The starting design was a helical minibinder of 63 residues that sat with its first and third helices against a surface made mostly of loops. Its target was a phosphotyrosine protein phosphatase I domain-containing protein from Micrococcales. Every structure and every judgement of binding here came from computation, not from experiment.

Target sequence: MTTALPLSVLVVCTGNICRSPLAEQLLAARLDRSFLLSSAGTFAETSSPMEPLSAELSRQYGGVPELHRARDLDVDMIRAADLILTATREHRAAAVSMLPRASRYTFTLAEFARLAAYAGESGELVASDPRLVVQAAAASRGIAPPPGDPADDDIEDPYGRSRATHERVATRIDDLVSSIVGSFALAGGTGR

Starting binder sequence: MSLLEMLKAMIKYLRKEAGNYPREDVIRALEEIEAALEEMDPDDSEVRYALEQVRKFLERLRQ

Co-folded model of the target and the binder:
């Protein structure tokens, strides 16, 4: 039983029209009311709708893109978030540069998927509070095996690229979202 | 800081502060940013996106 406010999750990319709204919408479709999803961009035009092909792919994966309006990332959004998930390591660095204490809850999507999975495998995780999953992922830094190539934590920017590129990016995001949702659900199911 | 990051920072500044300057001065500054972006790698998605953002801003200012 959650005791308080939902876990606020902020997803960040550059323009807030391709990668971050896709990941936000897929998370929102698969997580329950214990989570509050939003997204922003490090260089976004306020109120831009989702890029059309990214919106099409969001619908295919169960997202609801029609109400998305882009937001430019600010320090208040970073301060208000309980978890920040970024498309790339550069986006992670940008968020942390704006508020250094946010490093404790700011991860790339790929990094968080890996660290949360590691934490779930390594020990018991009490599931009643998703904040514990975030804390466990942060604590797993420096303990969990790093990726073979650090660039594997970066999600490719599909803007202005082919349908095939957009589809590859969407598949990657879907896989990462599924892993993250599974880590939150596994923590919730530790009493099986 | 790379040239692209400096140009993006200038665009963000103008989005926030354009009302403090004559419109024609903001247009001129954006035209210089546009020209600089046009000299950069056209296959870079961030260059393409920044260029579209400048052009949309110019269109709004010129109407």
């Amino acid at each position: 039983m959650t005791t308080a406010l939902p876990l606020s999750v902020l997803v960040v990319c550059t323009g807030n029209i391709c990668r971050s709204p896709l990941a936000e919408q897929l998370l929102a479709a698969r997580l329950d009311r214990s989570f509050l999803l939003s997204s922003a961009g490090t260089f976004a035009e306020t109120s831009s709708p989702m890029e059309p092909l990214s919106a099409e792919l969001s619908r295919q994966y169960g997202g609801v893109p029609e109400l998305h309006r882009a937001r430019d990332l600010d320090v208040d959004m970073i301060r208000a978030a309980d978890l920040i998930l970024t498309a790339t390591r550069e986006h992670r660095a940008a968020a942390v540069s704006m508020l250094p204490r946010a490093s404790r809850y700011t991860f790339t999507l790929a990094e968080f998927a890996r660290l949360a999975a590691y934490a779930g495998e390594s020990g018991e995780l009490v599931a009643s509070d998703p904040r514990l999953v975030v804390q466990a992922a942060a604590a797993s830094r420096g303990i969990a095996p790093p990726p073979g190539d650090p660039a594997d934590d970066d999600i490719e920017d599909p803007y202005g690229r082919s349908r095939a590129t957009h589809e590859r990016v969407a598949t990657r995001i879907d896989d990462l979202v599924s892993s993250i949702v599974g880590s939150f659900a596994l923590a919730g199911g530790t009493g099986r | 800081m790379s040239l692209l990051e400096m140009l993006k920072a200038m665009i963000k500044y103008l989005r926030k502060e354009a009302g403090n300057y004559p419109r024609e001065d903001v247009i001129r500054a954006l035209e210089e940013i546009e020209a600089a972006l046009e000299e950069m790698d056209p296959d870079d998605s961030e260059v393409r996106y920044a260029l579209e953002q400048v052009r949309k801003f110019l269109e709004r200012l010129r109407q």

On the binder's helix 1, K8, I11 and K12 gathered around target F43, while K12 and R15 hydrogen-bonded to the backbone of target T42 and A44, respectively. On helix 3, Y49 lay against target G15, I17, F43 and Y159, and K56 and R60 formed salt bridges with target E45. Binder D43, S45, R48 and E52 met the target loop running from D157 to R161.

The first mutant combined D43R, S45Y and E52F, and its predicted binding was far weaker than that of the start. Binder D43, in a loop, had hydrogen-bonded through its backbone to target R161. Binder S45 had bonded to target R161 and the backbone of target D157 and Y159, and binder E52 to target Y159. The mutant could not be placed reliably, so crowding by the larger side chains was only a possible cause. The start remained the running best.

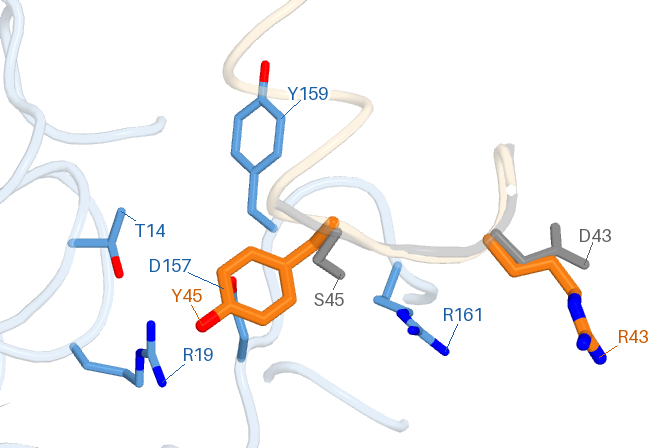
S45Y and D43R laid onto the earlier design's pose, with old side chains in gray, new ones in orange, and target T14, R19, D157, Y159 and R161 in blue. In every panel, a dashed line is a polar contact in that particular model; the text follows the consensus of the predictions, so the two can differ.

R15E, on helix 1, made a much poorer predicted binder. The arginine had bonded to the backbone of target A44 and rested against target E45. No dependable pose emerged, but a glutamate could not donate that hydrogen bond and would probably be repelled by the nearby acid.

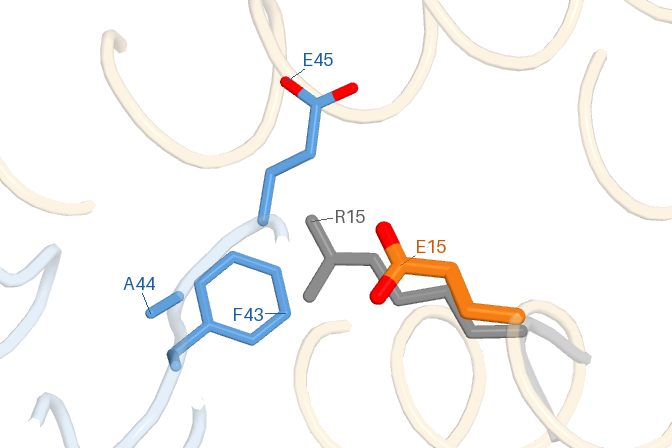
R15E laid onto the earlier design's pose, beside target F43, A44 and E45.

With K8M, also on helix 1, predicted binding improved. Lysine and methionine both lay against target F43, but methionine offered a flexible, nonpolar chain with no charge to accommodate, which plausibly suited the aromatic ring better. Elsewhere, binder R15 gained contact with target F43 and binder Y49 bonded to that residue's backbone, although binder E46 now sat near the like charge of target E90. This mutant became the running best.

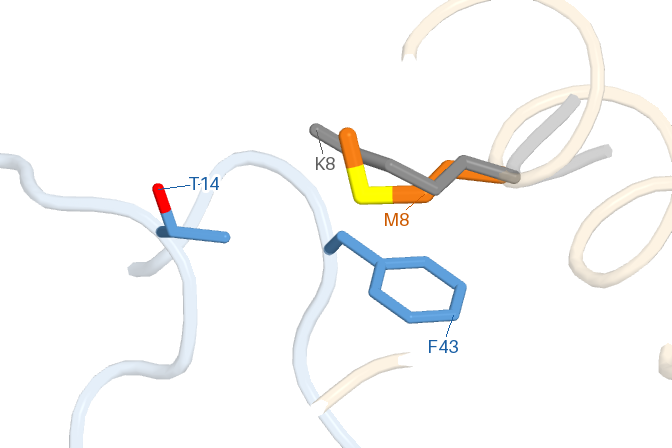
K8M with target T14 and F43.

Q53Y, on helix 3, underperformed the new running best in silico. The tyrosine kept the glutamine's contact with target F43 and reached target E45 as well. However, binder R15 left target F43 and formed a salt bridge with target D72, binder S45 lost its bond to target R161, and binder E46 no longer nestled against target T14. The larger ring may have won its extra contact by unsettling the rest of the interface.

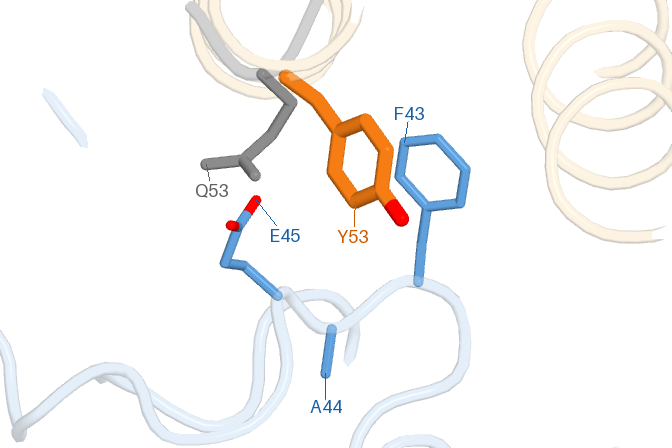
Q53Y with target F43, A44 and E45.

The helix 1 mutation I11L reduced predicted binding. Leucine touched target F43 just as isoleucine had, so the local contacts did not explain the result. Farther away, binder S45 lost its bond to target R161, and binder Y49 replaced binder E46 in packing against target T14. A change in side-chain branching may have been enough to alter how the binder sat.

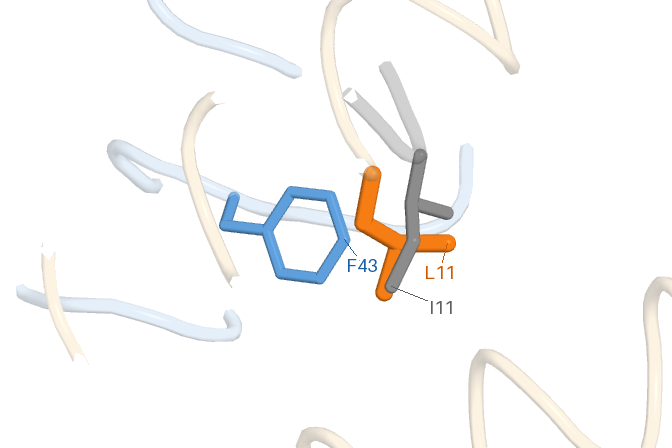
I11L beside target F43.

Pairing E5N on helix 1 with K56M on helix 3 left predicted binding essentially unchanged. At binder position 5, a like-charge approach to target E90 became a hydrogen bond, while position 56 gave up its salt bridge with target E45. Binder R15 picked up a bridge to that glutamate, and binder R48 and Y49 gained contact with target Y159 and T14, respectively, but binder E52 lost its bond to target Y159. Gains and losses seemed to cancel, and neither mutation was kept.

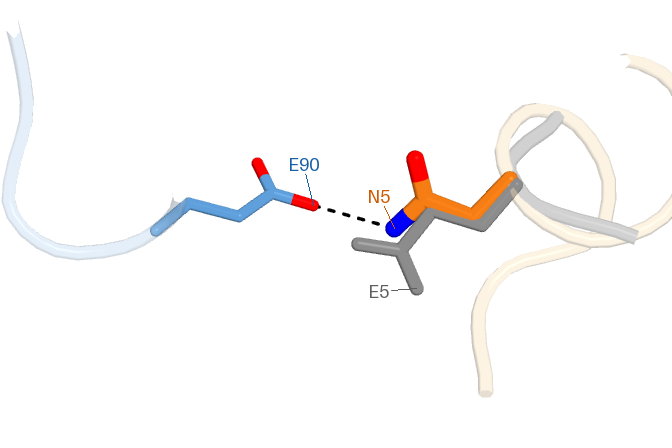
E5N beside target E90.

The mutant carrying I11F and A50G was much less likely to bind, by the model. Binder I11 had rested on target F43, which binder A50 on helix 3 only grazed, and the mutant had no trustworthy pose. Phenylalanine might have been too large for the space, or glycine might have loosened the helix, but the two effects could not be separated.

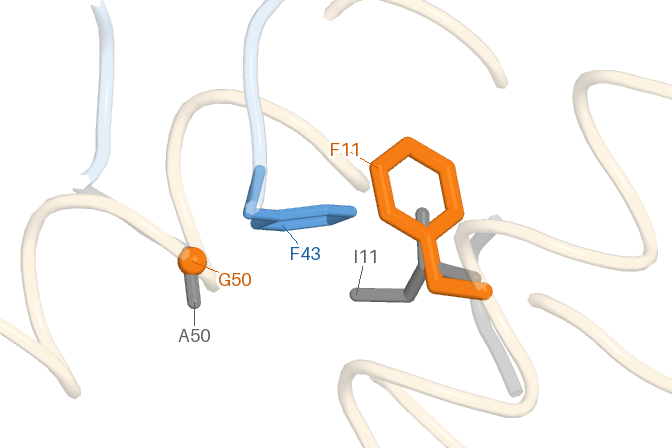
I11F and A50G with target F43.

S45D, early in helix 3, sharply reduced predicted binding. The serine had fitted closely against target D157 and Y159, hydrogen-bonding to their backbone and to target R161. The mutant's placement was uncertain, but aspartate lacked the donating hydroxyl and would have brought a negative charge up to target D157. The site appeared to call for a small, neutral hydrogen-bond donor.

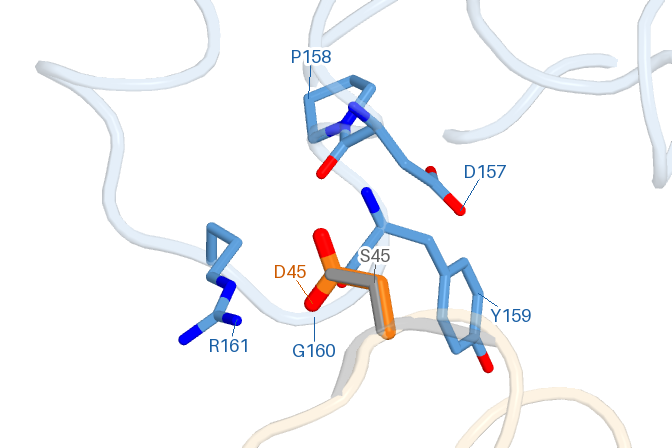
S45D laid onto the earlier design's pose, with target D157, P158, Y159, G160 and R161.

E5K and R15Q together gave a poorer predicted binder. The new lysine formed a salt bridge with target E90, but the glutamine only brushed target F43 and lost the arginine's bond to the backbone of target A44. Binder R48 and Y49 gained packing, while binder S45 let go of target R161 and binder E46 eased away from target T14. Given the earlier R15E result, losing the arginine was the likelier cause, though it was not isolated here.

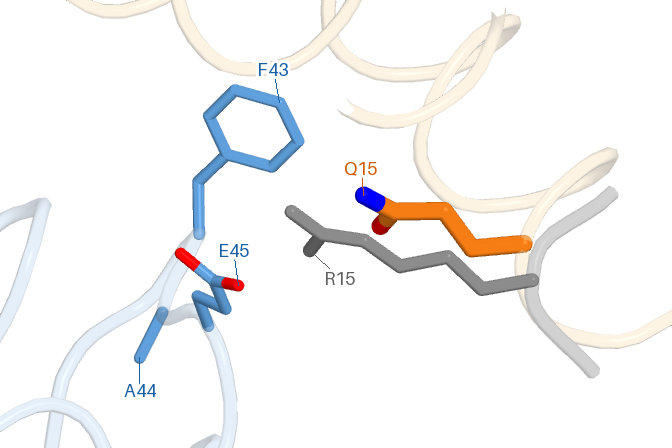
R15Q with target F43, A44 and E45.

For the helix 3 combination R48E, Q53R and R60Q, predicted binding was weaker. Binder position 48 traded its packing and backbone bond at target G160 for a salt bridge with target R161. Binder R53 bonded to the backbone of target F43 and bridged to target E45, which binder Q60 no longer held. As with Q53Y, binder R15 lost contact with target F43. The new charge pairs apparently did not repay what had been displaced.

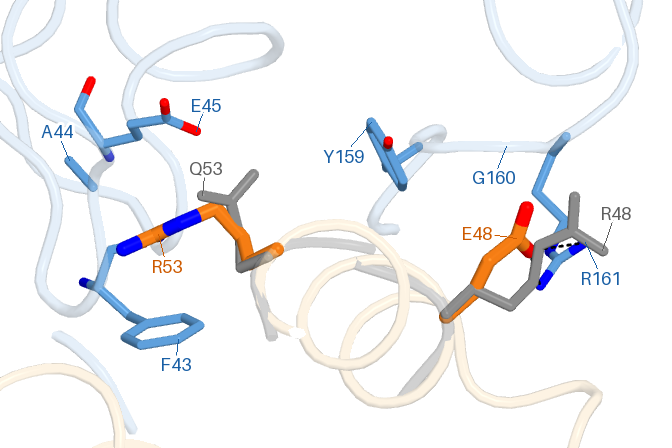
Q53R and R48E with target F43, A44, E45, Y159, G160 and R161.

A mutant with K12H, D43Y and R48H underperformed in silico by a wide margin. Binder K12 had bonded to the backbone of target T42, leaned on target F43 and paired with target D72, while binder D43 and R48 had held target R161 and G160. The shorter histidines may have failed to span those gaps, but without a credible pose no single mutation could be blamed.

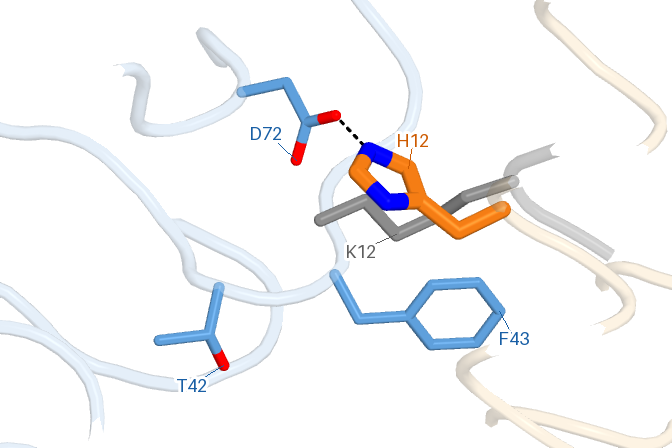
K12H with target T42, F43 and D72.

E5A with E46Q made predicted binding stronger. Binder E5 had been close to target E90, and binder E46, on helix 3, close to both target E90 and D157. Alanine made no lasting contact, whereas glutamine preserved the hydrogen bond to target T14 without the charge. Relief of repulsion was the natural reading, although each mutation's share was unknown. Binder R48 also gained contact with target Y159, while the links from binder S45 to target R161 and from binder R60 to target E45 lapsed. Both mutations joined K8M in the running best.

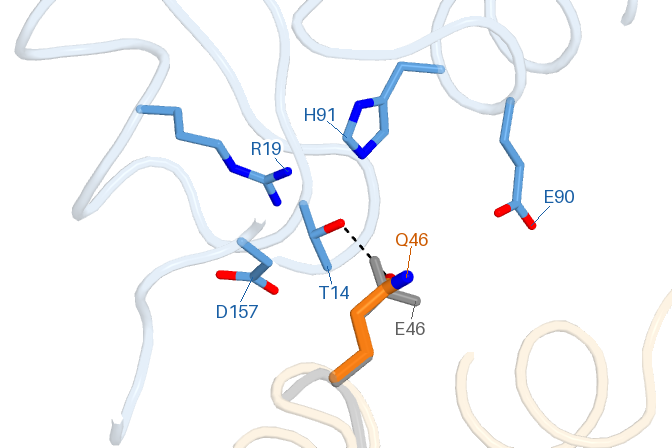
E46Q with target T14, R19, E90, H91 and D157.

The combination of I11V, R48Y and Y49W outperformed that design in silico. Binder V11 still touched target F43, and Y48 lay along target Y159 and G160, giving up the arginine's backbone bond. Binder W49 retained the tyrosine's contacts, including the bond to the backbone of target F43, and extended to target I17, A44 and E45. Binder E52 and Q53 added packing on target Y159 and E45, respectively, while binder K12 lost its bridge to target D72. Broader aromatic coverage of the loops probably helped, but the credit belonged to the set, which was carried forward as the running best.

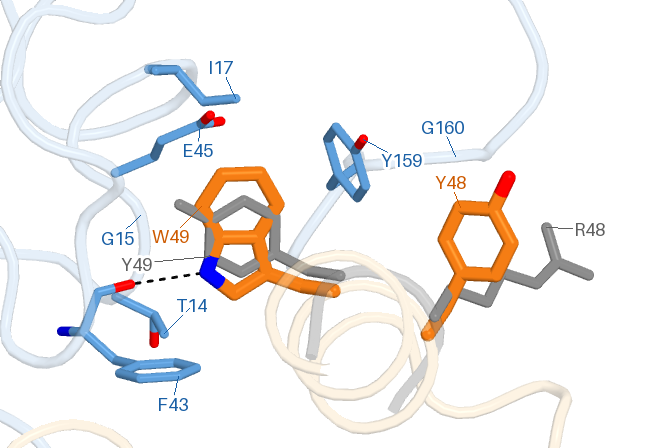
Y49W and R48Y with target T14, G15, I17, F43, E45, Y159 and G160.

M8Y and V11W, both on helix 1, produced a far poorer predicted binder. Methionine and valine had each rested against target F43, and their replacements yielded no reliable pose. As with the mutant containing I11F, the result suggested that this side of the target's ring had little room for bulky aromatic partners.

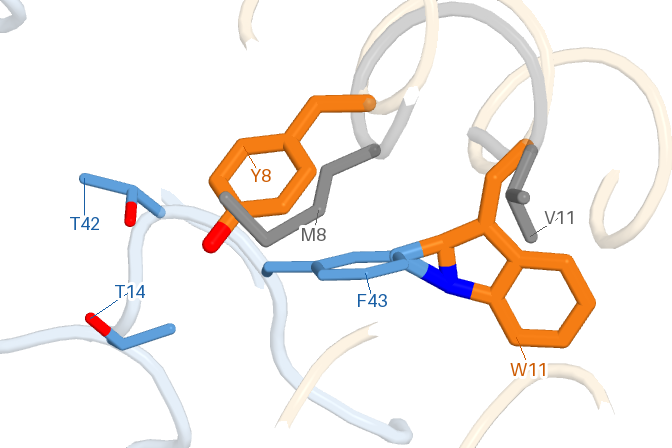
M8Y and V11W with target T14, T42 and F43.

With W49Y and Q53H, predicted binding was greatly reduced. The restored tyrosine kept the backbone bond to target F43 and touched target T14, but did not reach target I17, A44 or E45. The histidine stayed on target F43 and exchanged packing against target E45 for a hydrogen bond, and binder K12 regained its bridge to target D72. This was consistent with an important role for the broad tryptophan ring, although the histidine could also have contributed.

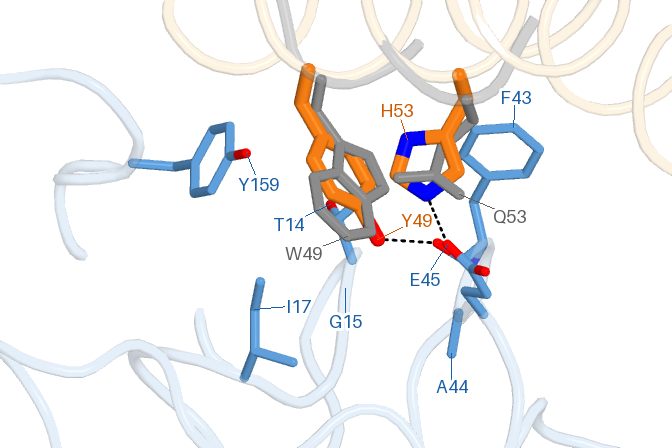
W49Y and Q53H with target T14, G15, I17, F43, A44, E45 and Y159.

Q46Y alone left the design far less likely to bind, by the model. The glutamine's hydrogen bond to target T14 gave way to simple packing. Next door, binder S45 lost its bonds to the backbone of target D157 and Y159, and binder W49 gained contact with target T14 while leaving target A44. The bulky ring seemed to push this end of helix 3 out of register with the target loop.

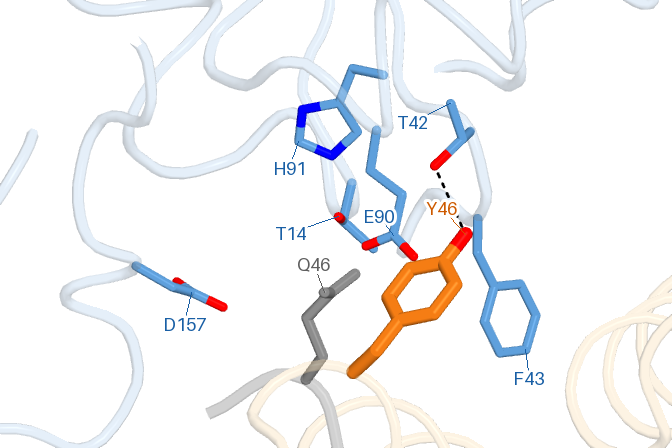
Q46Y with target T14, T42, F43, E90, H91 and D157.

M8K restored the original lysine, and predicted binding was much weaker. The lysine still lay against target F43, but binder R15 came off that ring and binder S45 exchanged its bonds to the backbone of target D157 and Y159 for one to the D157 side chain. Salt bridges returned from binder K12 to target D72 and from binder R60 to target E45, without making up the difference. Methionine had thus been preferred to lysine in two different backgrounds.

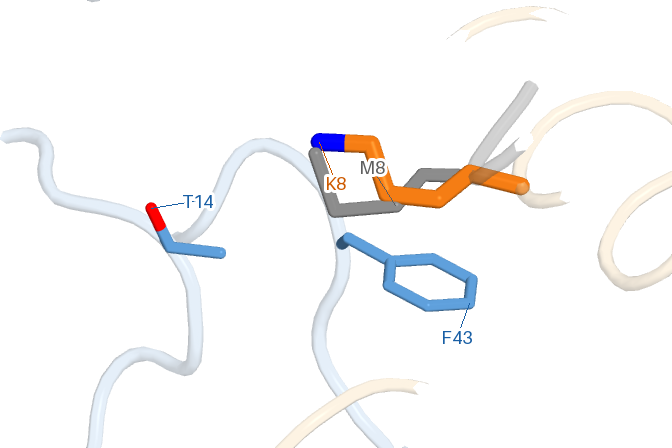
M8K with target T14 and F43.

The best design overall carried E5A, K8M, I11V, E46Q, R48Y and Y49W. It was a far better predicted binder than the start, and its interface was modelled with confidence.

Final binder sequence: MSLLAMLMAMVKYLRKEAGNYPREDVIRALEEIEAALEEMDPDDSQVYWALEQVRKFLERLRQ

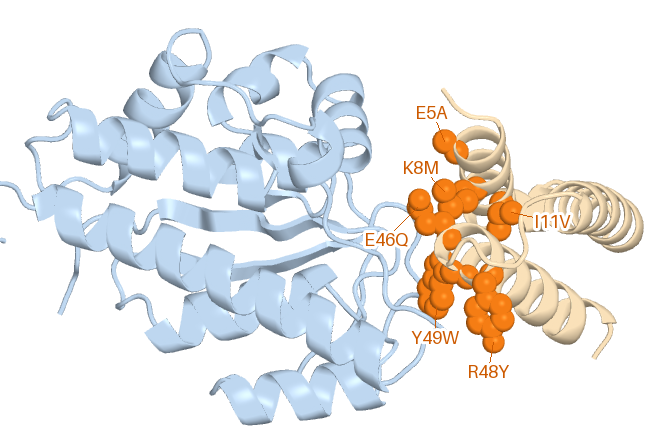
The whole final complex, with the target in pale blue, the binder in pale orange, and side chains that differ from the start as orange spheres.

The predictions favored a binder organized around target F43 and Y159. On helix 1, this meant a flexible, nonpolar methionine at position 8 and a compact, beta-branched residue at 11, with the long K12 and R15 lying against target F43 and bonding to the backbone on either side of it. On helix 3, it meant a broad tryptophan at 49 spanning both target rings and a tyrosine at 48 along target Y159 and G160, though neither was tested alone. Polar residues completed the fit: a small serine at binder position 45 for the backbone of target D157 and Y159, a neutral glutamine at 46 for target T14, and a glutamine at 53 against target F43 and E45.

The predictions disfavored acidic side chains at binder positions 15 and 45, near target E45 and D157, and preferred the joint removal of those at 5 and 46, near target E90. They also went against lysine at binder position 8, leucine at 11, and every mutant that placed an aromatic ring at 8, 11, 45, 46 or 53. Additional salt bridges were generally a poor exchange, in the model, for close packing and hydrogen bonds to the target's backbone.